Researcher: The target is a chalcone isomerase domain-containing protein from Acetobacteraceae.

Target sequence: MVRRWIVAVAAVTSLSAANAAEVGGVAMPDNRIVDGTSMRLNGIGLRTYSLLGIPVYVAGLYLERRSDDPNSILHSSQTKLLQIRFLRDVDAKDAREAWREGLEQNCKSPCSLDPRGVQRFLAAVPSVNDGDESTLLFTSKGVKVTLNGHPMGDISDPHFAEVMLATFIGTEPATPRLKRELLGSRN

Starting binder: MSLLKLASKFKGMSKEEQMAELMKMLQKLMPIAQEIMNSGPSEEVQERMKQLKKDFKDLFKAMEKVQQ

Folding the sequences together gives this model.
Amino acid sequence: MVRRWIVAVAAVTSLSAANAAEVGGVAMPDNRIVDGTSMRLNGIGLRTYSLLGIPVYVAGLYLERRSDDPNSILHSSQTKLLQIRFLRDVDAKDAREAWREGLEQNCKSPCSLDPRGVQRFLAAVPSVNDGDESTLLFTSKGVKVTLNGHPMGDISDPHFAEVMLATFIGTEPATPRLKRELLGSRN
Amino acid sequence: MSLLKLASKFKGMSKEEQMAELMKMLQKLMPIAQEIMNSGPSEEVQERMKQLKKDFKDLFKAMEKVQQ
């Protein structure tokens, strides 16, 4: 019992230091298995707001194969997972606005999204609290979203899913710094 | 996102404590404002000025709400 507890704590601490990355007090493991798929942490970064640099969330991008090329990532059929740990409350109105702006900026003509699909997605965006975790699991079929382990619904539209990921690593990212960090760059 | 949303962390604070926190934010923003005002014109500076104006507007709105 005591030996097992000490080994588990030491292994977690040692593995976390050796097999994890940390940003903003949030650690994410270097490797995960998602639906039987082996995935690697490509990058981990901090989303901030305002000139005061107010932390909003930490995000980690997992890929089957690491890459620093956003176009290669966006256009590939590989599994991608975006893990988000919120560091403060974000009400639904603000979250919807951020999504709406990101989708608009990263889907310019000739790209187009079904406006009703966008509205259905935005209507489903909840408020979140400090400490909440969200995942966006991108596959060749679309994207699956969870909040605190609970499914929030699937978007069975690969193009929509691609534009959603582009809001993080596309040509008009939410912040240029977060994009660089998700692509494996350090500060 | 708006600096007004940072007021949610003020839950449980008195009006005086909330104003003190907002004044701390203002004090941190002032040297940033000075740096931007002293910078030569550029596209980057114009973007920072736009964000600075938004940050001040939000901060003053938050201060106004606390007083009401």
């Amino acid at each position: 019992m005591v030996r097992r507890w000490i080994v588990a704590v030491a292994a977690v601490t040692s593995l976390s230091a050796a097999n994890a990355a940390e940003v903003g007090g949030v650690a994410m493991p270097d490797n995960r298995i998602v639906d039987g798929t082996s995935m690697r942490l490509n990058g981990i970064g901090l989303r901030t707001y305002s000139l005061l640099g107010i932390p909003v969330y930490v995000a980690g991008l997992y890929l089957e194969r690491r890459s620093d090329d956003p176009n290669s990532i966006l256009h590939s059929s590989q599994t991608k997972l975006l893990q988000i740990r919120f560091l403060r409350d974000v009400d639904a109105k603000d979250a919807r606005e951020a999504w709406r702006e990101g989708l608009e900026q990263n889907c310019k003509s000739p790209c187009s999204l079904d406006p009703r699909g966008v509205q259905r997605f935005l209507a489903a965006v909840p408020s979140v609290n400090d400490g909440d975790e969200s995942t966006l699991l991108f596959t060749s079929k679309g994207v699956k979203v969870t909040l605190n382990g609970h499914p929030m619904g699937d978007i069975s539209d690969p193009h929509f899913a691609e534009v959603m990921l582009a809001t993080f690593i596309g040509t008009e990212p939410a912040t240029p710094r977060l994009k660089r960090e998700l692509l494996g760059s350090r500060n | 996102m708006s600096l007004l949303k940072l007021a949610s962390k003020f839950k449980g604070m008195s009006k005086e404590e909330q104003m003190a926190e907002l004044m701390k934010m203002l004090q941190k923003l002032m040297p940033i404002a000075q740096e931007i005002m002293n910078s030569g014109p550029s596209e980057e500076v114009q973007e920072r000025m736009k964000q600075l104006k938004k940050d001040f507007k939000d901060l003053f709105k938050a201060m106004e709400k606390v007083q009401q």

Modeller: All structures and binding effects here are computed rather than measured.

Researcher: The first step changes the binder's leucine 52 to isoleucine, in helix 3. What happens?

Modeller: It is predicted to weaken binding, so the starting design remains the baseline. Either side chain rests against target Leu51, but binder Gln51 loses contact with target Ser50. Isoleucine's branching near the backbone may fit this helix less well.

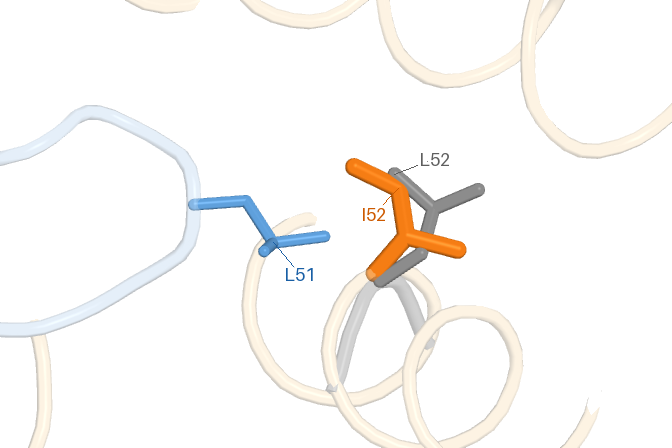
Leucine 52 to isoleucine beside target Leu51, with the old side chain gray, the new one orange and the target blue. Dashes in these pictures mark polar contacts in a single prediction; the text goes by what most predictions agree on, which may be fewer bonds.

Researcher: And glutamate 47 to tryptophan, in the same helix?

Modeller: Predicted binding is greatly improved, and this becomes the baseline. Glu47 has no steady partner, whereas Trp47 lies against target Thr175 and Pro176, whose nonpolar surfaces plausibly suit a broad ring. Binder Glu44 also gains contact with target Pro176 and a salt bridge to Arg180, and binder Lys28 reaches target Leu52. Binder Leu6 leaves target Arg88, and binder Lys54 loses its hydrogen bond to target Tyr49.

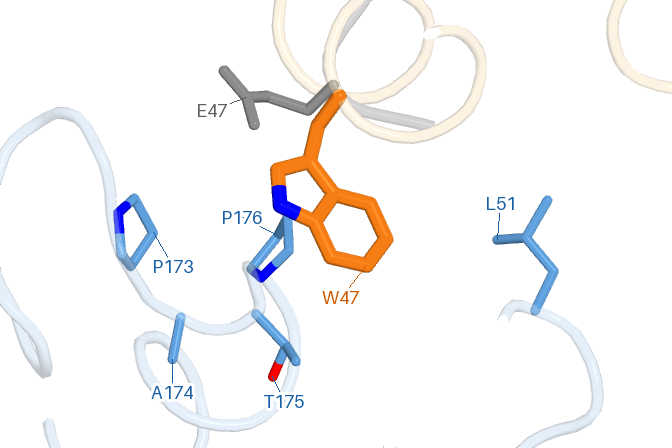
Glutamate 47 to tryptophan, with target Leu51 and Pro173 through Pro176.

Researcher: What about leucine 3 to threonine with tryptophan 47 to tyrosine?

Modeller: The pair is predicted to weaken binding sharply and is dropped. In helix 1, Thr3 gives up leucine's contact with target Tyr49. Tyr47 still meets target Pro176 but misses Thr175, and the salt bridge from binder Lys5 to target Asp91 disappears. Both smaller side chains probably cover less of the target, though their effects cannot be separated.

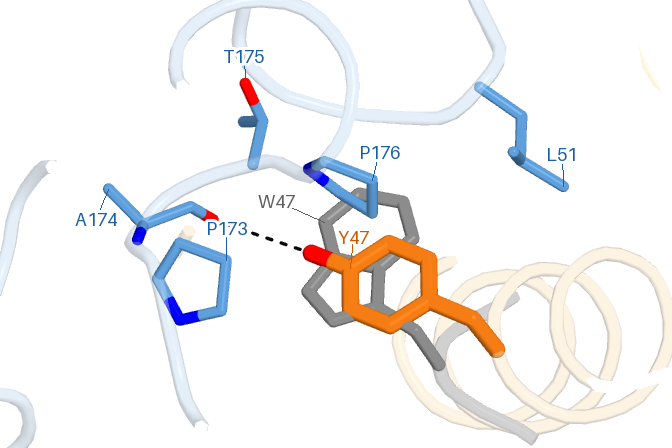
Tryptophan 47 to tyrosine, with target Leu51 and Pro173 through Pro176.

Researcher: What does lysine 9 to alanine do?

Modeller: Predicted binding is essentially unchanged, and the baseline keeps lysine. Neither residue at this helix 1 position makes a lasting target contact, which may be why the charge matters little.

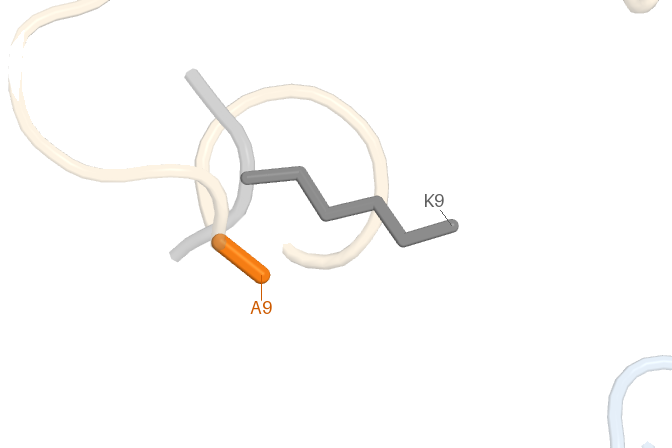
Lysine 9 to alanine, with no target residue near enough to draw.

Researcher: Next is serine 2 to leucine with arginine 48 to leucine.

Modeller: Predicted binding is greatly reduced, so neither is kept. In the baseline, Ser2 in the opening loop grazes target Tyr49, and Arg48 in helix 3 leans on target Leu51. The variant cannot be placed reliably on the target, leaving its contacts and the responsible change unknown.

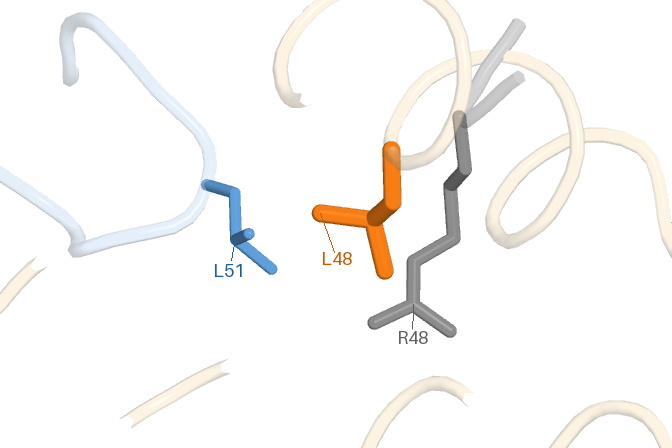
Arginine 48 to leucine beside target Leu51.

Researcher: How about leucine 3 to phenylalanine with glutamate 44 to arginine?

Modeller: Together they leave predicted binding about the same, and the baseline stands. Phe3 retains the contact with target Tyr49 and adds Ser50. Arg44 loses glutamate's contacts with target Pro176 and Arg180, as might be expected of a positive charge near another arginine. A gain may offset a loss, or both may be minor.

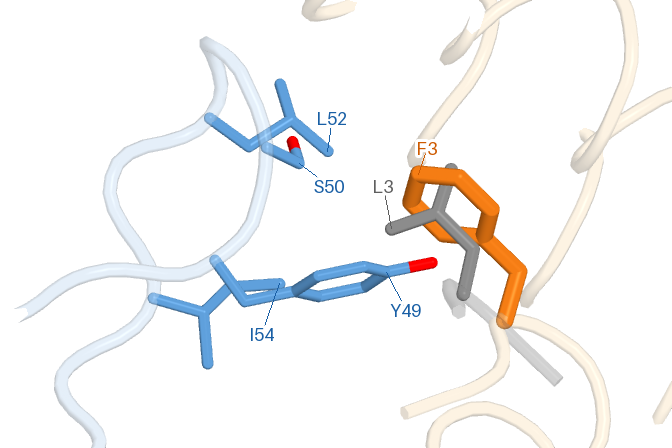
Leucine 3 to phenylalanine, with target Tyr49, Ser50, Leu52 and Ile54.

Researcher: And methionine 1 to asparagine with isoleucine 36 to tyrosine?

Modeller: This step is predicted to weaken binding greatly and is discarded. Binder Met1 sits against target Tyr49, Val56 and Val90, while Ile36 in helix 2 only brushes target Leu51. Polar asparagine may suit that greasy patch poorly, but the variant has no dependable bound arrangement, and either change could be responsible.

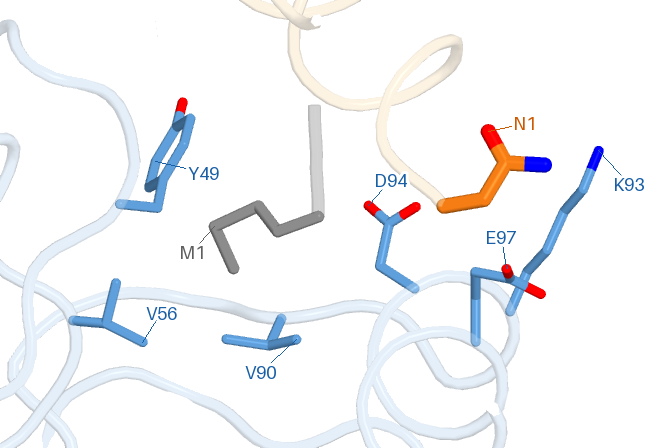
Methionine 1 to asparagine, with target residues including Tyr49, Val56, Val90 and Asp94.

Researcher: What about arginine 48 to lysine with lysine 54 to leucine?

Modeller: These helix 3 changes are predicted to strengthen binding, and both enter the baseline. Lys48 touches target Leu51 as arginine does. Leu54 has no steady partner, giving up lysine's salt bridge to target Glu101, and binder Lys28 leaves target Leu52. The contacts do not explain the gain, and neither change can be credited alone.

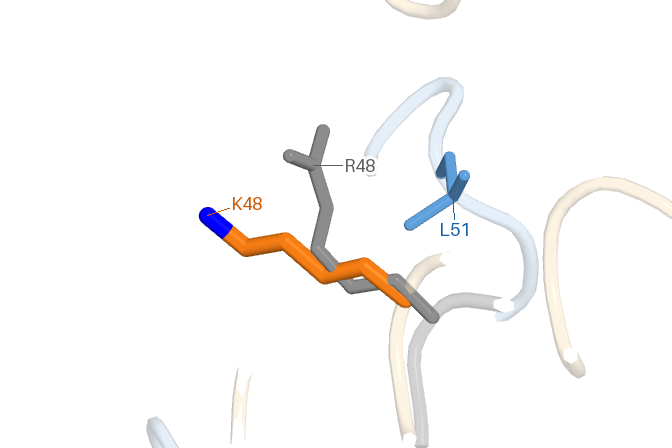
Arginine 48 to lysine beside target Leu51.

Researcher: What does isoleucine 36 to tyrosine do by itself?

Modeller: Predicted binding is sharply reduced, so Ile36 stays. Isoleucine makes only glancing contact with target Leu51, yet with tyrosine no convincing complex emerges. There may be too little room for the ring. This change might also account for the earlier paired loss, so the effect of Asn1 remains open.

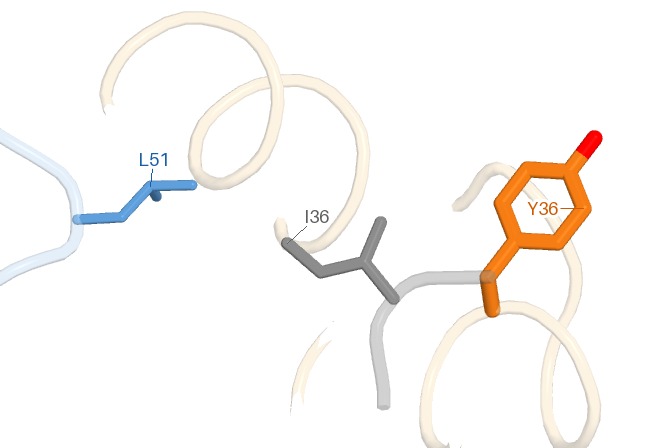
Isoleucine 36 to tyrosine beside target Leu51.

Researcher: And isoleucine 32 to valine, a turn earlier in helix 2?

Modeller: Predicted binding is about unchanged, and the baseline keeps Ile32. Both side chains meet target Leu51, so that contact seems to tolerate one carbon fewer.

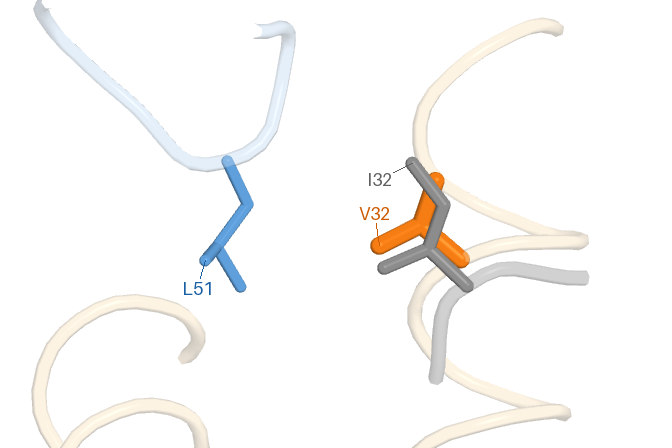
Isoleucine 32 to valine beside target Leu51.

Researcher: Next is leucine 29 to glutamate with aspartate 58 to leucine.

Modeller: They are predicted to weaken binding severely, and neither carries forward. Leu29 in helix 2 nestles against target Leu52, and Asp58 in helix 3 hydrogen-bonds to target Tyr49. The variant's placement is uncertain. A charge facing leucine could be costly, as could removing a hydrogen-bond acceptor.

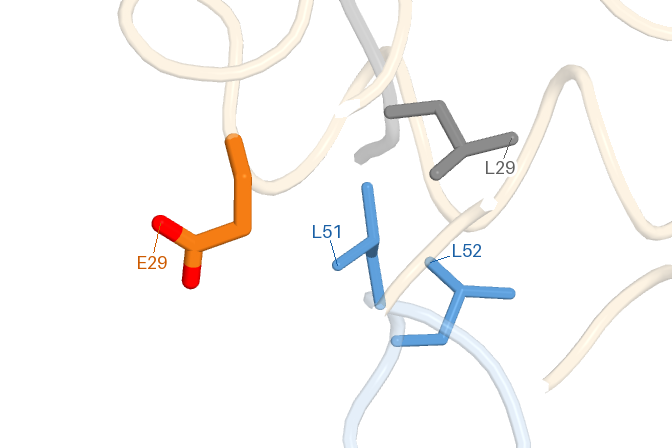
Leucine 29 to glutamate, with target Leu51 and Leu52.

Researcher: How does glutamate 44 to tryptophan fare?

Modeller: Predicted binding is greatly reduced, and Glu44 stays. Glutamate touches target Pro176 and pairs with Arg180, whereas the variant has no trustworthy placement. Losing the salt bridge seems an incomplete explanation, since Arg44 also loses it, alongside Phe3, with little net effect. Tryptophan's rigid bulk may be the problem.

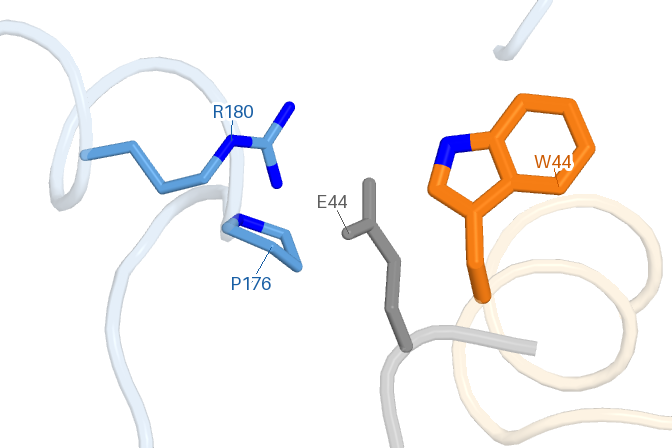
Glutamate 44 to tryptophan, with target Pro176 and Arg180.

Researcher: What about tryptophan 47 to glutamate?

Modeller: The reversal is predicted to weaken binding greatly, so Trp47 remains. Glu47 loses the contacts with target Thr175 and Pro176, and binder Glu44 parts from target Pro176 and Arg180. Binder Leu6 regains target Arg88, apparently without compensating. This supports tryptophan as an anchor for this part of helix 3.

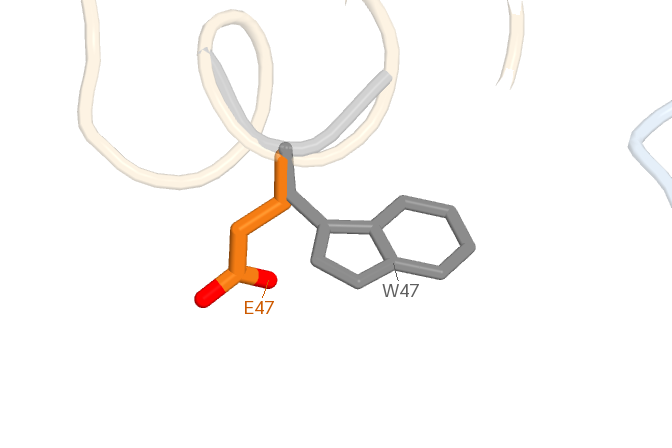
Tryptophan 47 to glutamate, with no target residue near enough to draw.

Researcher: And leucine 29 to valine?

Modeller: Predicted binding is much reduced, and the baseline holds. Val29 still touches target Leu52, but binder Met1 loses a backbone hydrogen bond to target Asp94, and binder Leu6 leaves target Tyr49. A new salt bridge joins binder Lys50 to target Glu101. The shorter, beta-branched side chain may alter how the helices sit.

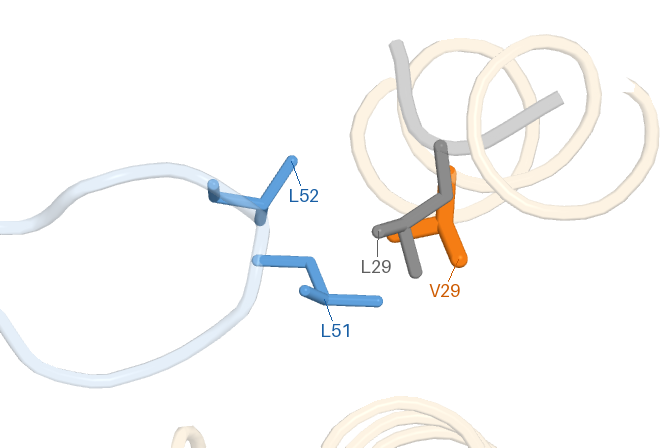
Leucine 29 to valine, with target Leu51 and Leu52.

Researcher: What happens with leucine 6 to phenylalanine and leucine 52 to tyrosine in the binder?

Modeller: Predicted binding is roughly unchanged, so neither is adopted. Phe6 in helix 1 keeps target Tyr49 and Ile54 and adds Arg88, while Tyr52 still meets target Leu51. Binder Met1 gains packing against target Val90 and Asp94. Extra contacts evidently need not improve the prediction.

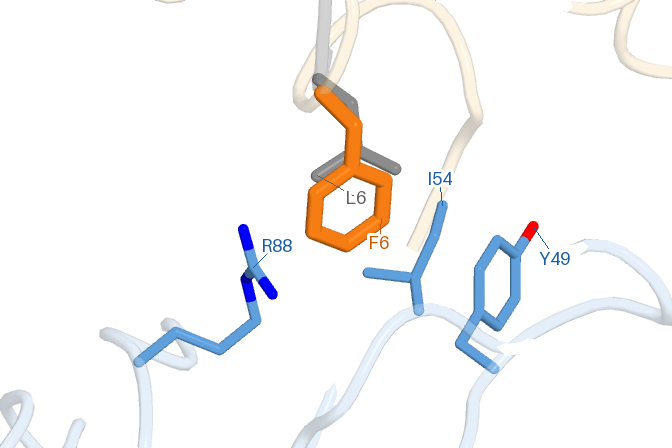
Leucine 6 to phenylalanine, with target Tyr49, Ile54 and Arg88.

Researcher: And alanine 33 to glycine with tryptophan 47 to glutamate?

Modeller: The combination is predicted to weaken binding sharply and is set aside. Binder position 33 has no stable target contact either way, and Glu47 again loses target Thr175 and Pro176. The binder's N-terminal end also loses contacts with target Asp94 and Tyr49. Glycine may loosen helix 2, but replacing Trp47 alone already gives a large loss.

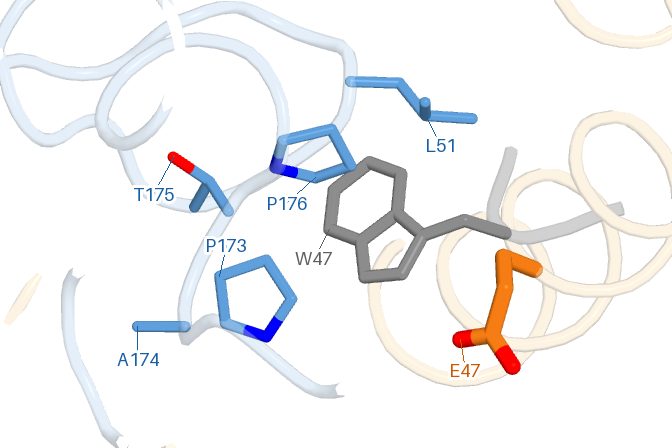
Tryptophan 47 to glutamate, with target Leu51 and Pro173 through Pro176.

Researcher: Which design is best overall?

Modeller: The one combining glutamate 47 to tryptophan, arginine 48 to lysine and lysine 54 to leucine. Its predicted binding is greatly improved over the start, and its interface is modelled with confidence.

Final binder: MSLLKLASKFKGMSKEEQMAELMKMLQKLMPIAQEIMNSGPSEEVQWKMKQLKLDFKDLFKAMEKVQQ

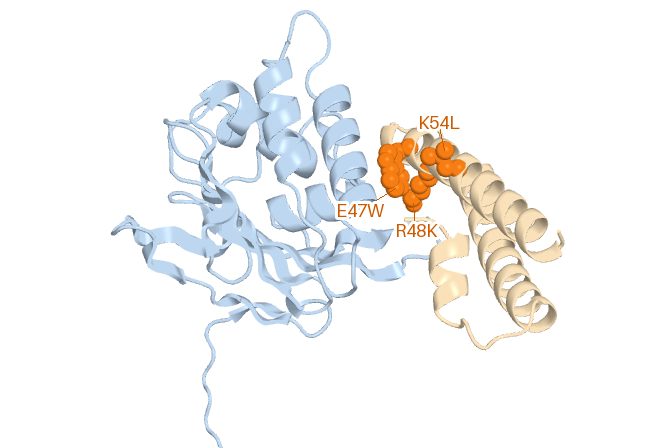
The final complex, with the target pale blue, the binder pale orange and the changed side chains as orange spheres.

Researcher: What does this target want from a binder?

Modeller: The predictions most clearly favor tryptophan at binder position 47, against target Thr175 and Pro176. Nearby, binder Glu44 pairs with target Arg180, though that bridge may be dispensable.

They also favor nonpolar packing around the target's Leu51 and Leu52, supplied by binder Met25, Leu29, Ile32 and Leu52. Valine is tolerated at 32, but leucine is preferred at 29. Binder Lys48 and Leu54 are favored as a pair.

Binder Met1, Leu3 and Leu6 cover target Tyr49. Binder Lys5 pairs with target Asp91 and Asp94, while binder Asp55 and Asp58 hydrogen-bond to target Ser50 and Tyr49, respectively. None of these is tested alone.

The predictions argue against glutamate at binder position 47, tyrosine at 36, tryptophan at 44, valine at 29 and isoleucine at 52. A large ring appears to help only where the target offers both room and a matching surface.